An exposed β-strand poses a mixed chemical problem: its backbone needs hydrogen-bond partners, while the oily and charged side chains around it each need suitable neighbours. Our target, a Rho termination factor N-terminal domain-containing protein from Paenibacillus, offers such a strand beside a helix.

Target sequence: MNKVDIKLKGVVKNGGKWLKPGDIVRKVDDEIALDLIAKEYAEEVEPLPEDDTELQALRERAKVLGVPQAGRLGEAKLKEAIAEKEAELQELRTKAAKLDIEGFDTKTAEELTAAIAEAEKK

Starting minibinder, 92 residues: SPFNASARLTPKKGGKYVLLIRVRTKLSRDVAILSLIEKFDAAEKKVGVSFDMIFKPERKGDPPDEVNAEIKSKSAKKARRFARAFLRLANN

Here is the predicted structure of the unmutated complex.
Amino acid sequence: MNKVDIKLKGVVKNGGKWLKPGDIVRKVDDEIALDLIAKEYAEEVEPLPEDDTELQALRERAKVLGVPQAGRLGEAKLKEAIAEKEAELQELRTKAAKLDIEGFDTKTAEELTAAIAEAEKK
Amino acid sequence: SPFNASARLTPKKGGKYVLLIRVRTKLSRDVAILSLIEKFDAAEKKVGVSFDMIFKPERKGDPPDEVNAEIKSKSAKKARRFARAFLRLANN
Repeated sequence: MNKVDIKLKGVVKNGGKWLKPGDIVRKVDDEIALDLIAKEYAEEVEPLPEDDTELQALRERAKVLGVPQAGRLGEAKLKEAIAEKEAELQELRTKAAKLDIEGFDTKTAEELTAAIAEAEKK
Repeated sequence: SPFNASARLTPKKGGKYVLLIRVRTKLSRDVAILSLIEKFDAAEKKVGVSFDMIFKPERKGDPPDEVNAEIKSKSAKKARRFARAFLRLANN
């Protein structure tokens, strides 16, 4: 079944809870939503650009980069943290390349840090 | 009572019912709805039922003294019991 997001135009009791005009109910079964829209009890709203999908992608990328508590960060902080970690990683790769460390372009920041430290002992 | 309420039960597809509540009142719509919410909740408690409900949105050209609600039920018996309890609360 397809799902539709709706904005209520009236006072509604749904699942034991009173809702007000202007409240948005998401992922309503399309048969129910279309009936409410046809009766002018609700109006269809554009689905949010999937904040969850885009935010989820940012969180996965941040997690791979080693950003702590990536699941709790909002979009702006995720982008900032990702940019920071990518800059860090590029710096480590440049240093590893100067030290002739094999596989520097595929290693994680933690692997590079350890390999650089070992190489610098000598 | 500030309300003159009536009820009509209409069968729908799939063995379902809609209870139509029509309320005439000189109260403002917002004040009327707040009072009617309390009476709907009280009638549910008295009968031991729980229904999804909607107050029909205000539309241009609608009578200004009328508030309408729809209540969904899977049981005609439960809907009638609720209606009786509600109408007693609303009209007295």

Binder Met53 and Phe55 pair backbones with target Lys13 and Val11, while the binder's first helix covers target Trp18. From here on, residues belong to the binder unless marked as the target's. All structures and binding effects here are computed, not measured.

## Design 1: position 44

Q: With E44D, is binding tightened or loosened?

A: Loosened, the prediction says. Glu44, on the first helix, forms a salt bridge with target Lys13. Aspartate is one carbon shorter and may struggle to reach, but the variant has no reliable structure to confirm this.

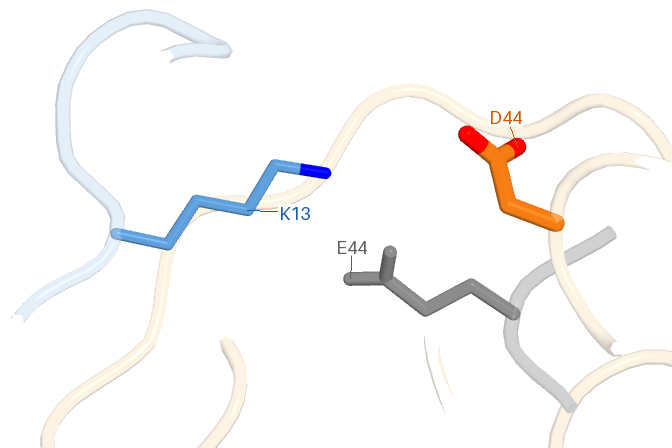
E44D near target Lys13, with the old side chain gray, the new one orange and target residues blue. These views use one predicted model apiece and draw its polar contacts as dashes; some don't hold up in repeat predictions, and the text doesn't count them.

## Design 2: positions 40 and 50

Q: Do F40M and S50R together increase binding, decrease it or leave it unchanged?

A: Predicted binding increases, and both swaps carry forward. Flexible Met40 rests against target Trp18, as phenylalanine does, while neither residue at loop position 50 holds a steady contact. Elsewhere, Arg59 gains a hydrogen bond to the backbone of target Lys39. Neither swap can claim the credit alone.

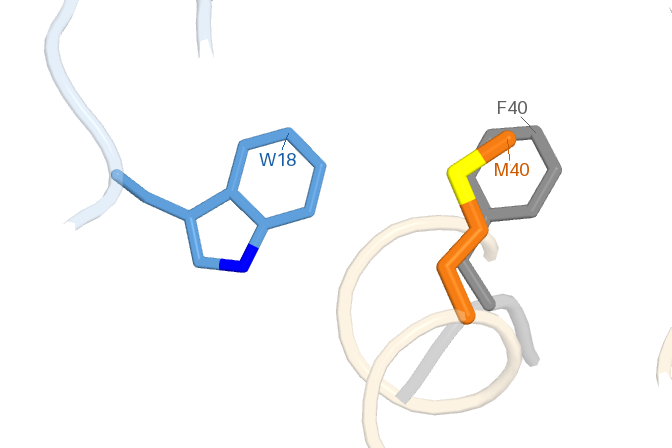
F40M beside target Trp18.

## Design 3: position 57

Q: Is the P57N variant better, worse or tied?

A: Worse, as modelled. Loop residue Pro57 touches target Lys9 and Tyr41; asparagine keeps only the tyrosine. Arg59's hydrogen bond and Glu70's salt bridge to target Lys39 disappear, as does Asp41's packing against target Trp18. Proline's rigidity may steady the wider interface.

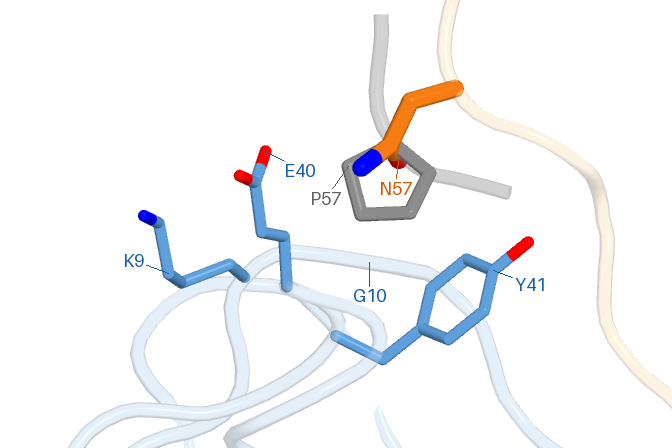
P57N among target Lys9, Gly10, Glu40 and Tyr41.

## Design 4: position 56

Q: Is binding lost, kept or gained with K56P?

A: Gained, by prediction, so Pro56 joins the running best. Both residues lie against target Tyr41, and Glu70 loses its salt bridge to target Lys39, so contacts don't explain the gain. Proline may preshape the loop for binding.

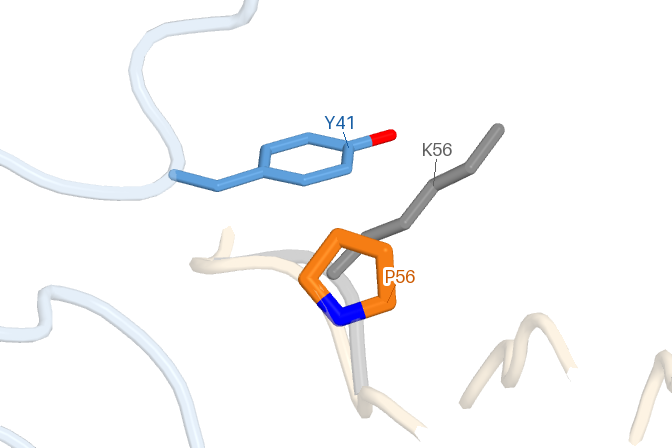
K56P beside target Tyr41.

## Design 5: position 57

Q: With Pro56 in place, how does P57N alter recognition?

A: Modelled recognition worsens. Asn57 hydrogen-bonds to the backbone of target Lys9, and Arg50, Asp52 and Ile54 add contacts, but Pro56 and Glu70 both let go of target Tyr41. The additions apparently cannot make up for losing proline and that hold on the ring.

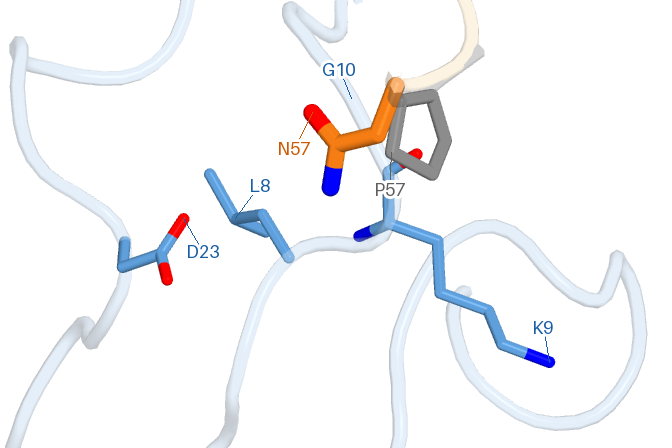
P57N near target Lys9 and Gly10, with the old binder laid onto the new pose.

## Design 6: position 37

Q: Does I37M tighten or loosen binding?

A: Seemingly neither, in the prediction. Isoleucine and methionine both offer target Trp18 a nonpolar surface from the first helix, which may make them interchangeable. The running best keeps Ile37.

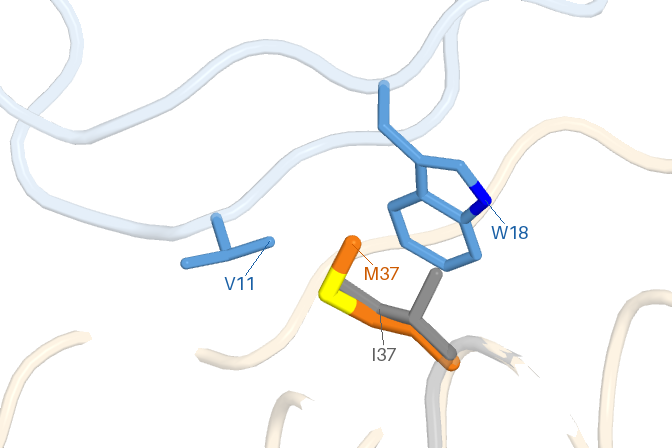
I37M beside target Val11 and Trp18.

## Design 7: positions 41 and 50

Q: Is binding increased, decreased or unchanged by D41E with R50S?

A: About unchanged, as computed, and neither swap is kept. On the helix, Glu41 retains aspartate's hydrogen bond to target Trp18 but loses the salt bridge to target Lys13, and positions 40 and 41 stop packing against the tryptophan. Position 50 only grazes the target either way. These losses leave the tie unexplained.

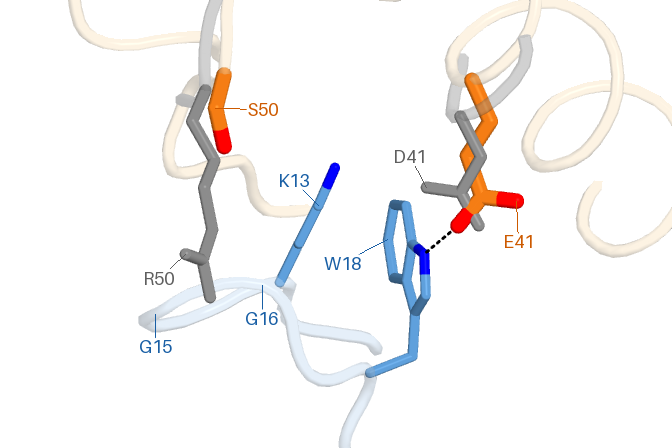
D41E and R50S with target Lys13, Gly15, Gly16 and Trp18.

## Design 8: position 37

Q: Which tag fits I37F: better, worse or tie?

A: Worse, by a large predicted margin. Ile37 sits against target Trp18, whereas the phenylalanine variant cannot be placed with confidence. A rigid ring may fit poorly here.

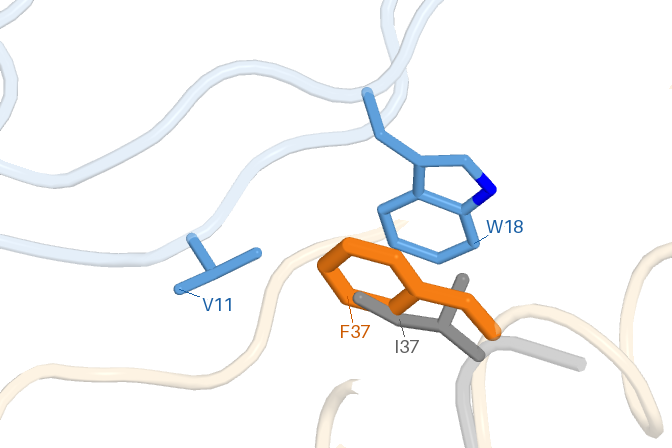
I37F near target Val11 and Trp18.

## Design 9: position 37

Q: Does I37W lose, preserve or gain binding?

A: Predicted binding declines. Trp37 keeps isoleucine's contact with target Trp18 and adds target Val11, so touching more does not guarantee a better fit. Size alone cannot be the explanation, since the smaller phenylalanine fares worse still.

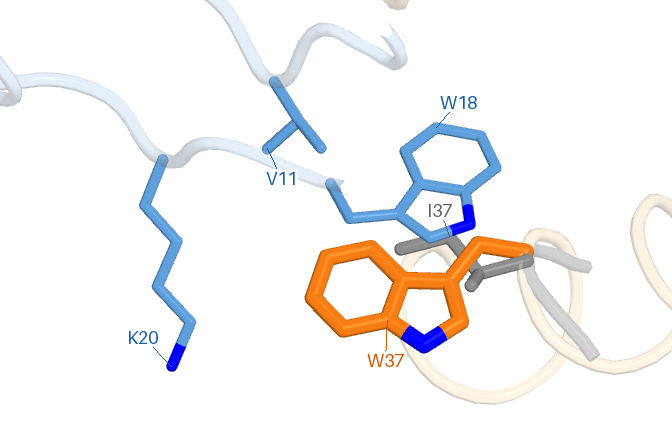
I37W among target Val11, Trp18 and Lys20.

## Design 10: position 37

Q: How does I37R alter recognition of the target?

A: Computed recognition improves, and Arg37 carries forward. Like isoleucine, it leans on target Trp18. Its flexible chain could bring a positive charge to the electron-rich ring, though this cation–π attraction is an inference.

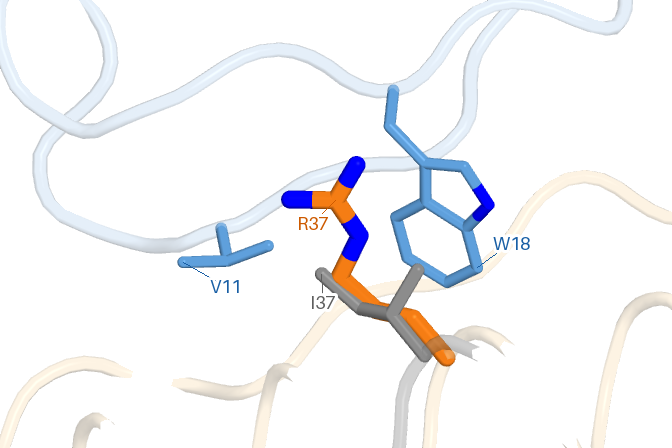
I37R beside target Val11 and Trp18.

## Design 11: position 52

Q: With D52L, is binding tighter or looser?

A: Tighter, as modelled, and Leu52 enters the running best. This loop position trades a hydrogen bond to the backbone of target Gly15 for packing against target Asn14. Arg50 now touches and hydrogen-bonds to that glycine, and Lys16 gains a salt bridge with target Glu31. Leucine may also be easier to bury than charged aspartate.

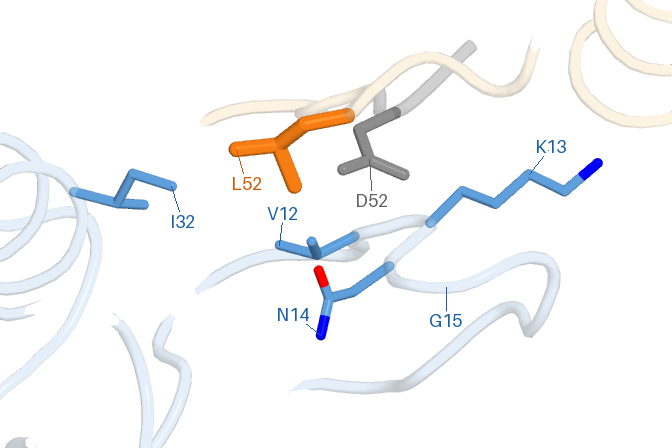
D52L among target Val12, Lys13, Asn14, Gly15 and Ile32.

## Design 12: position 52

Q: How would you class binding with L52Q: increased, decreased or unchanged?

A: Decreased, by prediction. Glutamine replaces leucine's packing against target Asn14 with a hydrogen bond, while the salt bridges from Lys16 to target Glu31 and Glu70 to target Lys39 are lost. The new bond may not repay the cost of stripping water from a polar group.

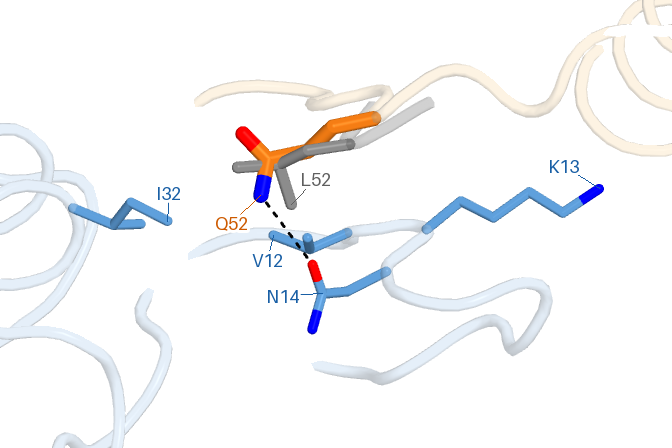
L52Q among target Val12, Lys13, Asn14 and Ile32.

## Design 13: position 37

Q: Better, worse or a tie for R37L?

A: Worse, as computed. Leucine still meets target Trp18, and Glu44 and Ile54 gain packing, but Arg50 releases target Gly15. The result fits the idea that arginine's charge or reach supplies something nonpolar contact lacks.

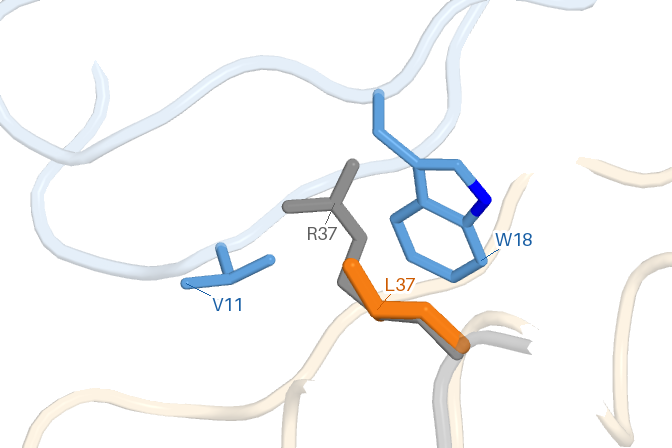
R37L beside target Val11 and Trp18.

## Design 14: position 44

Q: Is binding lost, preserved or gained with E44K?

A: Predicted binding falls sharply. The salt bridge to target Lys13 gives way to two positive charges close together, which presumably repel. Arg50 also loses its hold on target Gly15 and Gly16.

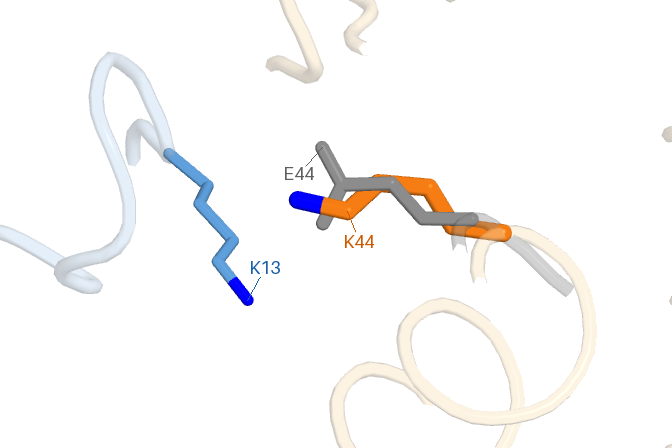
E44K beside target Lys13.

## Design 15: position 56

Q: What does P56T do to recognition?

A: Recognition is predicted to worsen. Threonine preserves the contact with target Tyr41, and Ile54 even adds target Leu36, so contacts don't account for the decline. Like lysine, threonine lacks the backbone-restraining ring that may favor proline.

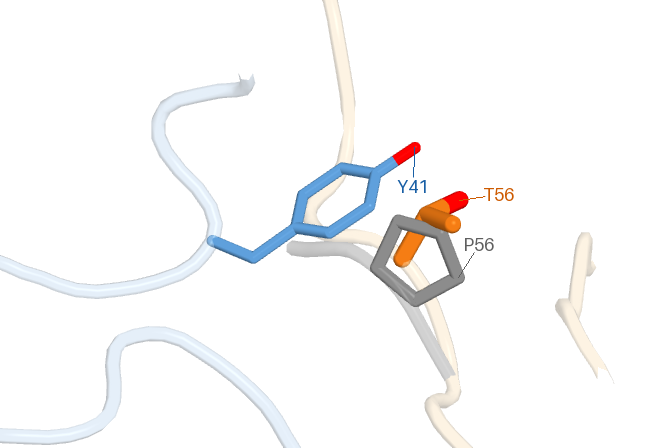
P56T beside target Tyr41.

## Design 16: positions 37 and 70

Q: Do R37Y and E70V together tighten or loosen binding?

A: They loosen it greatly in the prediction, leaving no trustworthy structure. Tyrosine replaces the arginine at target Trp18. Valine removes the fourth-strand carboxylate that pairs with target Lys39 and hydrogen-bonds to target Tyr41. Either swap, or both, could be responsible.

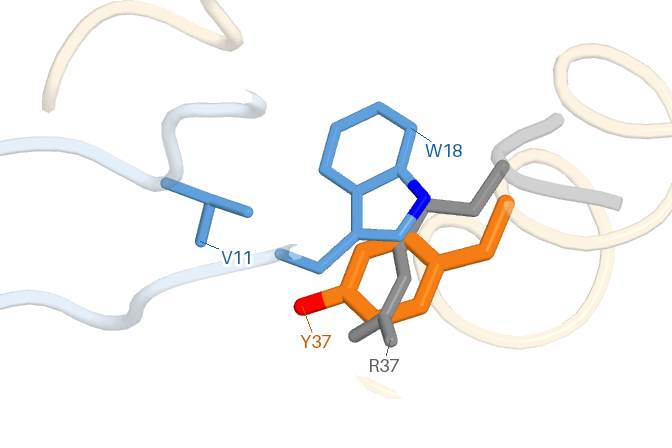
R37Y near target Val11 and Trp18.

## Design 17: positions 56 and 57

Q: With P56Y and P57W, is binding increased, decreased or unchanged?

A: Greatly decreased, as modelled. Tyr56 still meets target Tyr41, but Trp57 finds no lasting partner. Glu70 leaves that target tyrosine and approaches the like charge of target Asp35, while Arg59 loses its bond to target Lys39. Replacing both prolines with bulky aromatics may reshape the loop, though their separate effects are unknown.

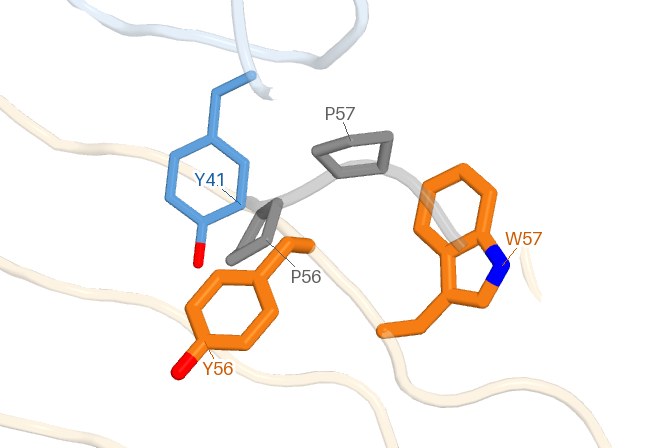
P56Y and P57W near target Tyr41, with the old binder laid onto the new pose.

## What this target wants

The best overall is design 11, which carries I37R, F40M, S50R, D52L and K56P. It is predicted to bind far better than the start, with a confidently modelled interface.

Final sequence: SPFNASARLTPKKGGKYVLLIRVRTKLSRDVAILSLREKMDAAEKKVGVRFLMIFPPERKGDPPDEVNAEIKSKSAKKARRFARAFLRLANN

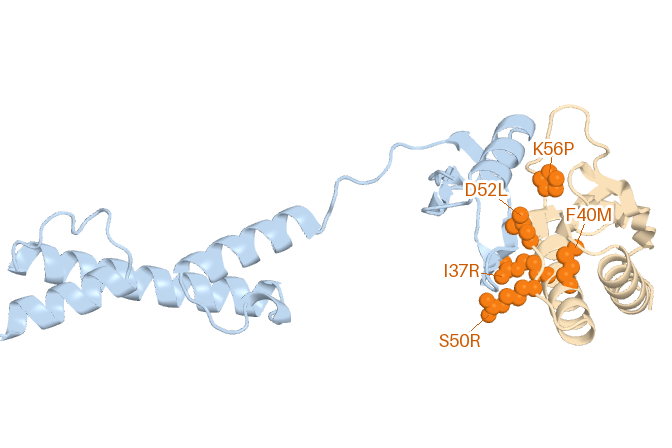
The final complex, with the target pale blue, the binder pale orange and side chains that differ from the start as orange spheres.

The predictions favor a binder built around strand pairing, with nonpolar Met53, Ile54 and Phe55, helped by Ile33, covering target Val11, Val12, Trp18 and Tyr41. These binder positions go untested by swaps. On the helix, the favored arrangement sets Arg37, Met40 and Asp41 around target Trp18, with Asp41 and Glu44 facing target Lys13. In the loops, it has nonpolar leucine at 52 and rigid prolines at 56 and 57. Glu70 links target Lys39 and Tyr41, and Arg50 reaches target Gly15, although Met40 and Arg50 show a benefit only as a pair.

The predictions disfavor aromatic rings or leucine at 37, a shorter acid or a positive charge at 44, aspartate or glutamine at 52, and replacement of either proline.